The target is the toxin HigB-2 from Methanosarcinales, or possibly one domain of it. Its site combines a charged N-terminal stretch, neighbouring strands and a hydrophobic patch that reaches the C-terminal helix.

Target sequence: MVDVKFEAVPEFRKELKKLSKKYRSLNNDFENFQKVLTKTLPNHTSGTFEISGLGANVKTPIYKVKNFRSRDFRGKGCRSGFRIIYAHMQDSEKIIFIEIYHKSNKSNHVVETIKKYFEEI

Starting antibody Fv: VH: EVQLVESGGDLVKPGGSLKLSCAASRFISRVEDYSWVRQTPDKRLEWVATISLLLGITYYPDSVKGRFTISRDNAKNTLYLQMSSLRSEDTAMYYCARDRGYYMGYWGQGTSVTVSS VL: DVVMTQTPLSLPVSLGDQASISCRSSQSVVNDNGFNRLHWYLQKPGQSPKVLMYKATNRDSGVSDRFSGSGSGTDFTLKISRVEAEDLGVYFCSQSLQYPYTFGAGTKLELK

In silico complex, binder last:
Amino acid sequence: MVDVKFEAVPEFRKELKKLSKKYRSLNNDFENFQKVLTKTLPNHTSGTFEISGLGANVKTPIYKVKNFRSRDFRGKGCRSGFRIIYAHMQDSEKIIFIEIYHKSNKSNHVVETIKKYFEEI
Amino acid sequence: EVQLVESGGDLVKPGGSLKLSCAASRFISRVEDYSWVRQTPDKRLEWVATISLLLGITYYPDSVKGRFTISRDNAKNTLYLQMSSLRSEDTAMYYCARDRGYYMGYWGQGTSVTVSS
Amino acid sequence: DVVMTQTPLSLPVSLGDQASISCRSSQSVVNDNGFNRLHWYLQKPGQSPKVLMYKATNRDSGVSDRFSGSGSGTDFTLKISRVEAEDLGVYFCSQSLQYPYTFGAGTKLELK
């Protein structure tokens, strides 16, 4: 277990609120994910991958979670279809949530949001 | 490694105002917290302000609340501490610092403020 | 407010001595997950403070293993196994469990 601070960018908070109206278990599922992550760090959870191709000026590691478990999707295990994007800021001991979406609504994450917060000029 | 450089310290009279600056050598992150900490002439350290840039929230102790304002200029890569209604007990070396997992991991060199008639 | 009390305020030593500095908080500085939000800073003569130890027991990058931190809850200790000239200065403990963040008055480590 690590002492990590969980924060979220405004875009993530807006998307979580919107999705939570449709997916009633999502807020609890997200809280459970955070608890699991505090136990696995500095290792990430199963089915989490570092995003490549963000350019040399994004130095903070950015991760995509594909195996997010959801109670509303019990019969599907970790195949809920949700995707979570977060940064792991090791020097500040923070996890910053950047984006959450369901794959039925989007095919991929939005690089512009990542760069808005993490591109160093 | 980010370097922080404070400036704007001066001699001012009680009741006066002063604006301190904290410039980063490369980049003030939109997702980091930053603080001002002062060291009084007796060498005691006192936290005086924190800004969470991501949350858009500022925090102050009662000793400076309502008189001091921490802010950021997005275009200039600079943090500020606006001080008003200054008192002799505000005399101190003022440090800008970066929050690093709940502690002040990086401190600037400081800028000196003297409040005296 | 959480009051941080350091003892001693002045600690005269000879080079090579072991040194021990105490920090007590007026209430627990442990978070809900069991982590101590207690930190140590060293201010060398003419310099700004620099973090030495974080969360009671973790040395910052580049800090000698001659430094060790211990304690939990309200009682904390910083030890230096063999004092060297570069260790001289003022040591501050601080808590970051709750606002306002507060510091101890400092312990000056100085030569006899």

HC and LC mark the binder's heavy and light chains, each numbered sequentially; unprefixed residues are the target's. All structures and binding effects here are computed, and none is measured.

The first candidate is HC Val31→Ile/LC Phe35→Gly. The valine, in CDR-H1, rests against Met89, Ile96, Tyr117 and Phe118, while the CDR-L1 ring covers Met1, Val2 and Asp3. Predicted binding gets much worse. No reliable pose emerges, so there are no new contacts to read, and either change could be responsible.

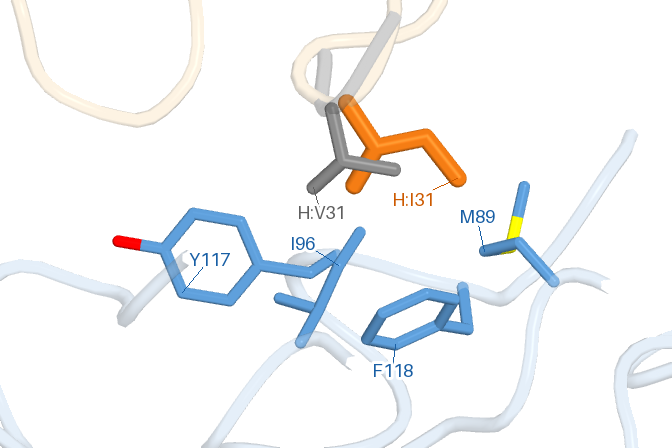
HC Val31→Ile beside Met89, Ile96, Tyr117 and Phe118, with the old side chain gray, the new one orange and target residues blue. Dashes in these pictures mark polar contacts in a single prediction; only those that persist from model to model count as bonds in the text.

LC Phe35→Leu/LC Lys55→Asn replaces that same ring and a CDR-L2 lysine that forms salt bridges with Asp3 and Glu93. Predicted affinity is flagged as down. The pose is again uncertain; a smaller hydrophobic surface and the missing charge are both plausible causes.

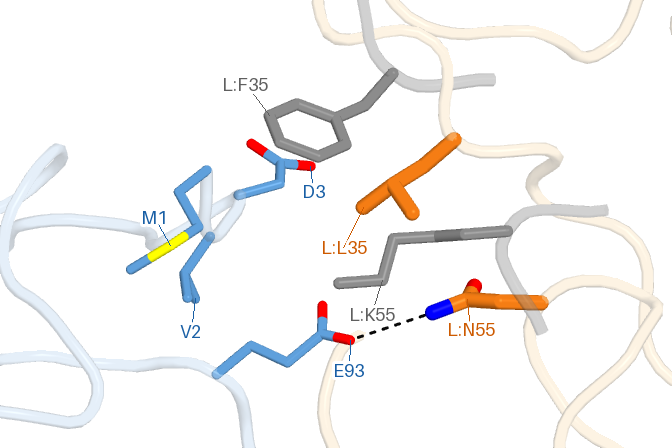
LC Phe35→Leu/LC Lys55→Asn near Met1, Val2, Asp3 and Glu93.

HC Asp99→Phe changes a CDR-H3 residue that only grazes Ser92. The prediction classes it as affinity-enhancing, and it becomes the parent sequence. Phenylalanine makes no more contact, but HC Glu32 gains a salt bridge to Lys94, the HC Gly101 backbone hydrogen-bonds to Lys5, and HC Tyr106 to Asp91. LC Lys55 loses its bridge to Asp3. The benefit looks indirect, perhaps from reshaping the loop or removing an acid near an acidic turn.

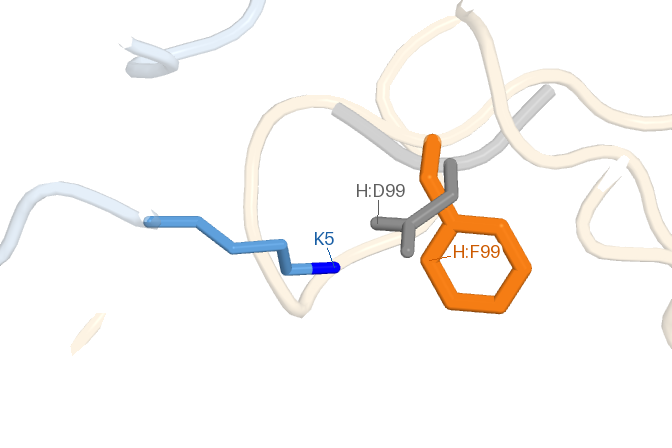
HC Asp99→Phe, shown with Lys5.

HC Tyr34→Phe/LC Phe35→Asn pairs a position without lasting target contact with the ring over Met1, Val2 and Asp3. Modelled binding drops. Asparagine touches only Asp3, while HC Tyr103 gains a hydrogen bond to Glu93. Uncovering the two nonpolar residues is the likelier cost, though the changes are not separated.

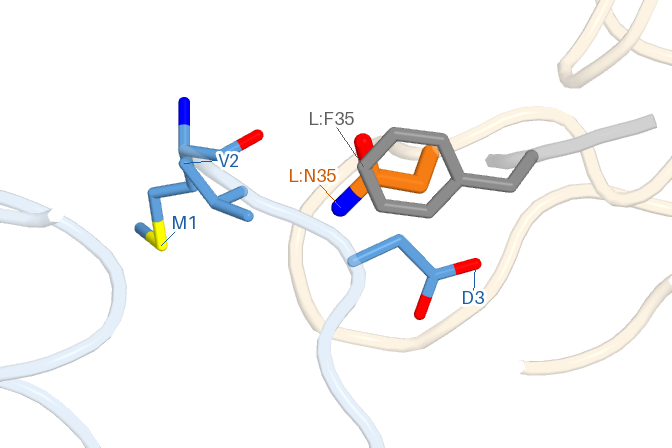
LC Phe35→Asn beside Met1, Val2 and Asp3.

HC Arg30→Lys alters a CDR-H1 residue that lies against Tyr117 and the like-charged Lys116, hydrogen-bonding to the latter's backbone. This binder is expected to engage about as tightly as the parent sequence, which stays. Lysine keeps only the hydrogen bond, suggesting that the packing and the repulsion are minor or cancel out.

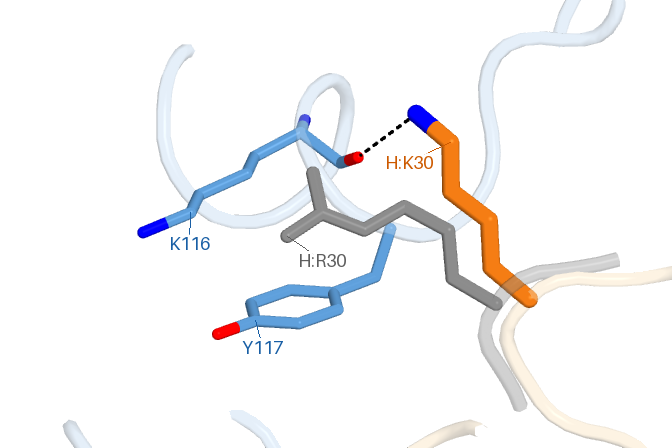
HC Arg30→Lys near Lys116 and Tyr117.

HC Phe27→Lys replaces a CDR-H1 ring that leans on Glu120. Here predicted binding gets worse. Lysine merely brushes Glu119 and forms no salt bridge, so a broad packing surface seems more useful than an opposite charge, despite the acidic surroundings.

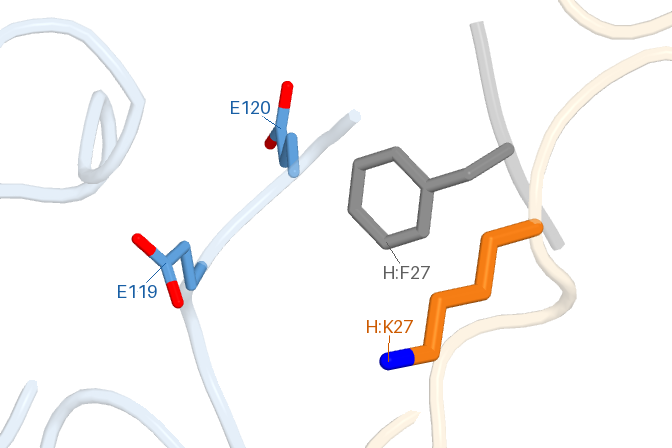
HC Phe27→Lys near Glu119 and Glu120.

HC Gly101→Arg adds a side chain in CDR-H3 where the backbone hydrogen-bonds to Lys5 and Ser92. Computed affinity is essentially flat, and the change is not kept. Arginine bridges to Glu93 and LC Lys55 regains its bridge to Asp3, but both backbone bonds go, as does the bridge from HC Asp33 to Lys94. The gains probably just offset the losses.

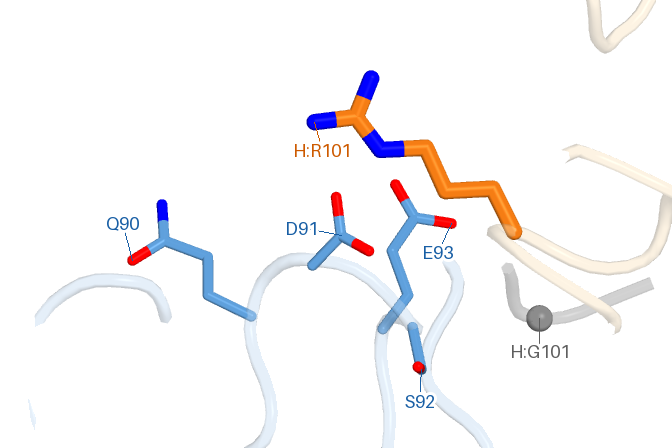
HC Gly101→Arg with Gln90, Asp91, Ser92 and Glu93.

HC Leu55→Phe/LC Phe35→Leu involves a CDR-H2 leucine at the fringe of Arg13 and the ring covering Met1, Val2 and Asp3. The pair is predicted to be affinity-reducing. The new phenylalanine meets Ala8 and Arg13, while the new leucine holds Val2 and Asp3 but misses Met1. Reduced N-terminal coverage may outweigh the added contact, although neither change is isolated.

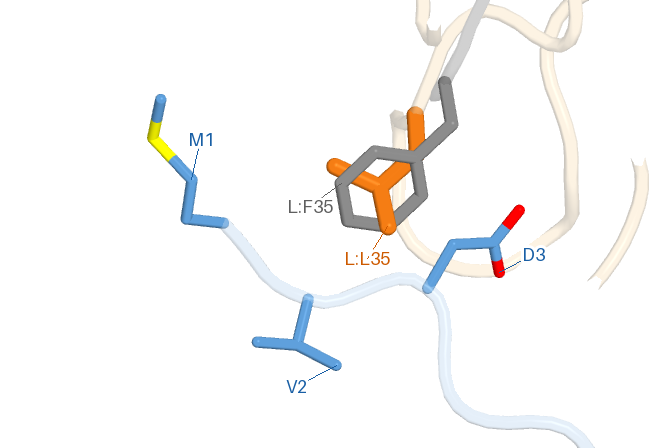
LC Phe35→Leu beside Met1, Val2 and Asp3.

HC Phe99→Asp/HC Tyr106→His restores the original acid at the edge of Ser92 and replaces the CDR-H3 tyrosine bonded to Asp91. Binding falls in the model. Histidine makes no stable contact, HC Glu32 loses its links to Ser92 and Lys94, and HC Gly101 its bond to Lys5, though LC Lys55 recovers its Asp3 bridge. This largely mirrors the earlier gain at HC 99, so the reversion probably contributes.

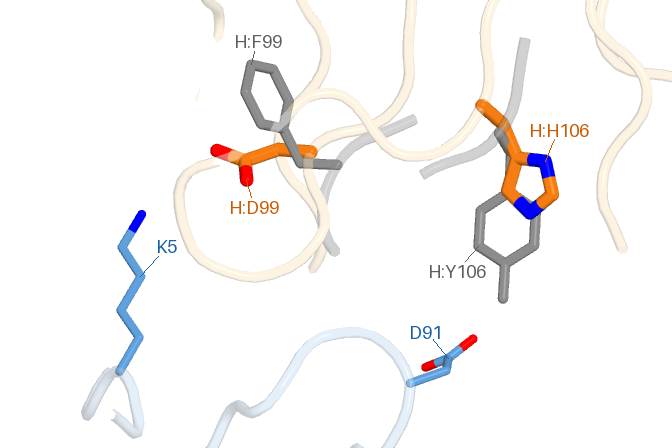
HC Phe99→Asp/HC Tyr106→His with Lys5 and Asp91.

LC Lys55→His changes the residue that touches Asp3 and bridges to Glu93. Predicted engagement is about as tight as before, so the parent sequence stands. Histidine hydrogen-bonds to Asp3, HC Arg100 takes over the Glu93 bridge and HC Ser52 bonds to Glu7, while HC Glu32 loses Lys94. Neighbouring residues apparently compensate for the missing lysine.

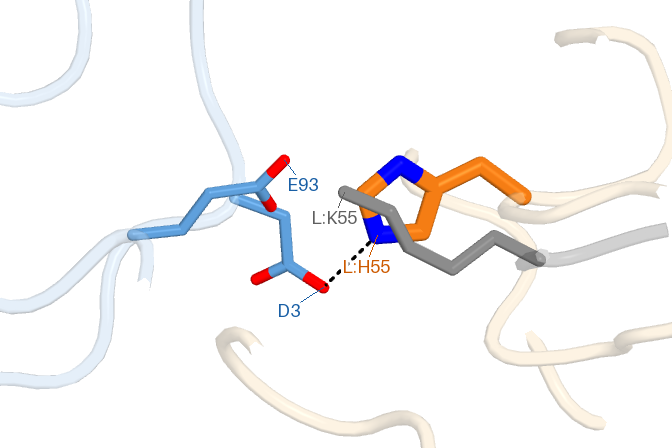
LC Lys55→His near Asp3 and Glu93.

HC Val31→Lys puts a charge where valine now nestles against Met89, Tyr117 and Phe118. Binding is expected to get worse. Lysine reaches Thr60 and bridges to Glu120, but loses Tyr117; the bridges from HC Glu32 to Lys94 and HC Arg100 to Asp91 also disappear. A long, charged side chain seems a poor fit for this hydrophobic patch.

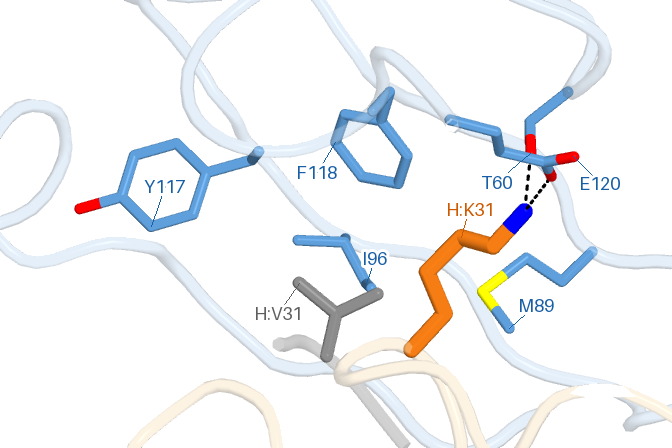
HC Val31→Lys among Thr60, Met89, Ile96, Tyr117, Phe118 and Glu120.

HC Val31→Ile, now alone, adds one methyl group against the same three residues. Predicted affinity goes down. Isoleucine keeps Met89, Phe118 and the backbone bond to Lys94, yet it too loses Tyr117. The patch therefore appears to select for size as well as hydrophobicity.

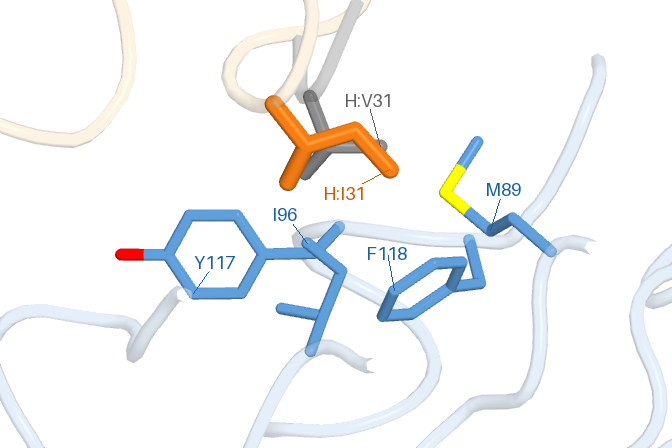
HC Val31→Ile beside Met89, Ile96, Tyr117 and Phe118.

HC Asp33→Glu lengthens a CDR-H1 acid that bridges to Lys5 and Lys94, close to the like-charged Glu7. It is predicted to be roughly affinity-neutral and is not adopted. Glutamate keeps the Lys5 bridge and stays near Glu7, while its Lys94 bridge and the HC Gly101 bond to Lys5 vanish. Those two links may contribute little.

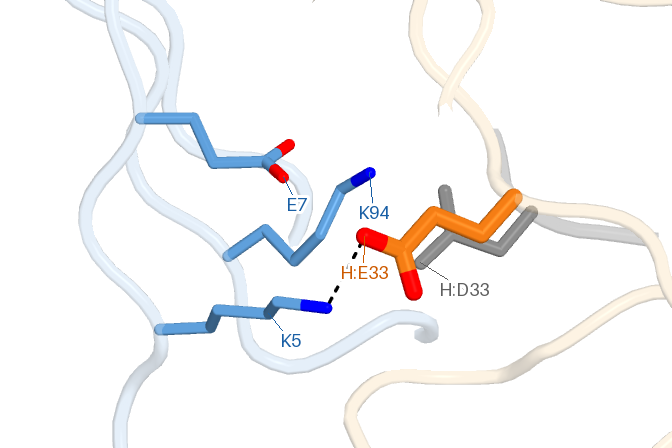
HC Asp33→Glu with Lys5, Glu7 and Lys94.

LC Phe35→Gln is a lone change to the ring spanning Met1, Val2 and Asp3. Modelled binding weakens. Like asparagine, glutamine reaches only Asp3. With no accompanying change, this is the clearest evidence that the target's N-terminus favors a large nonpolar partner.

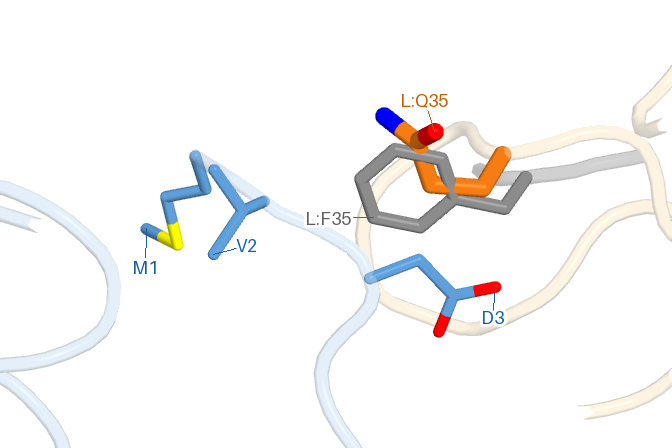
LC Phe35→Gln beside Met1, Val2 and Asp3.

HC Phe27→Trp/LC Tyr99→Thr changes the ring on Glu120 and a CDR-L3 residue with no persistent target contact. This binder is predicted to engage more tightly, and it becomes the parent sequence. Tryptophan stays on Glu120, and threonine makes no steady contact either. LC Lys55 regains its Asp3 bridge, while HC Asp33 loses Lys94 and HC Gly101 loses Lys5. The larger ring may pack better, but neither change can take sole credit.

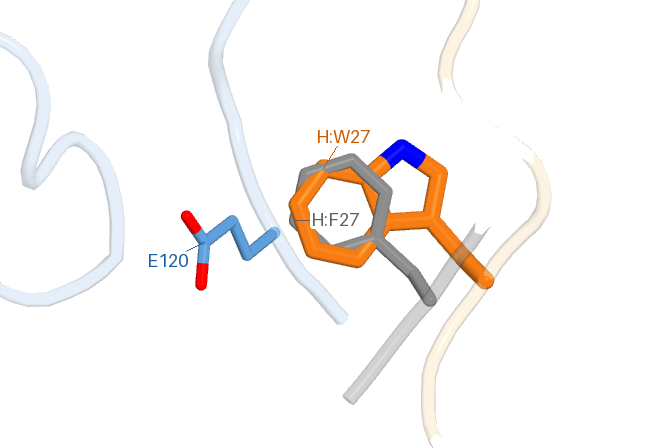
HC Phe27→Trp beside Glu120.

HC Tyr102→Arg replaces a CDR-H3 ring lying against Lys5. Predicted binding gets better, and the change is kept. Arginine bridges to Asp3 and hydrogen-bonds to the Glu93 backbone, and the HC Leu54 backbone bonds to Arg13. Losses include the HC Arg100 bridge to Asp91 and the HC Leu54 contact with Tyr117. A long, positive side chain probably suits this spot because it can link the N-terminus to the acidic turn.

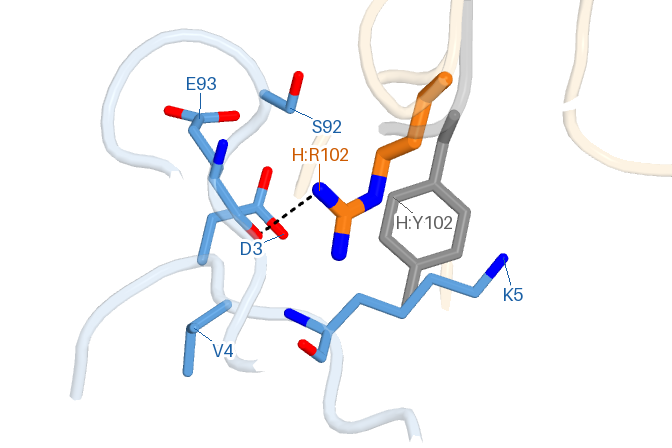
HC Tyr102→Arg with Asp3, Val4, Lys5, Ser92 and Glu93.

The best design overall carries HC Phe27→Trp/HC Asp99→Phe/HC Tyr102→Arg/LC Tyr99→Thr. Its predicted binding is far better than that of the starting design, with a confidently modelled interface.

Final sequence: VH: EVQLVESGGDLVKPGGSLKLSCAASRWISRVEDYSWVRQTPDKRLEWVATISLLLGITYYPDSVKGRFTISRDNAKNTLYLQMSSLRSEDTAMYYCARFRGRYMGYWGQGTSVTVSS VL: DVVMTQTPLSLPVSLGDQASISCRSSQSVVNDNGFNRLHWYLQKPGQSPKVLMYKATNRDSGVSDRFSGSGSGTDFTLKISRVEAEDLGVYFCSQSLQTPYTFGAGTKLELK

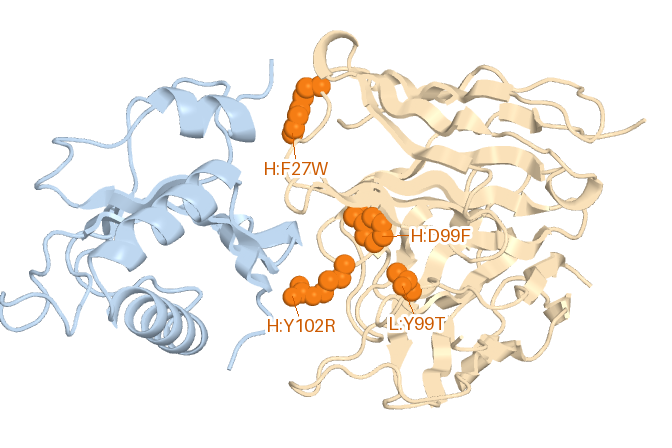
The whole final complex, with the target pale blue, the binder pale orange and side chains that differ from the start as orange spheres.

For this target, the predictions favor a compact valine at HC 31 against Met89, Tyr117 and Phe118, phenylalanine at LC 35 over the N-terminus, and an aromatic ring at HC 27 on Glu120. They also favor arginine at HC 102, joining LC Arg37 and LC Lys55 around Asp3, and phenylalanine over aspartate at HC 99. HC 30, HC 33, HC 101 and LC 55 each tolerate the one substitution tried alone there. The changes to avoid are larger side chains at HC 31, smaller or polar ones at LC 35, and lysine at HC 27. A new salt bridge is not enough in itself: in these models, it brings no gain where hydrophobic packing or backbone hydrogen bonds are lost with it at HC 31 and HC 101.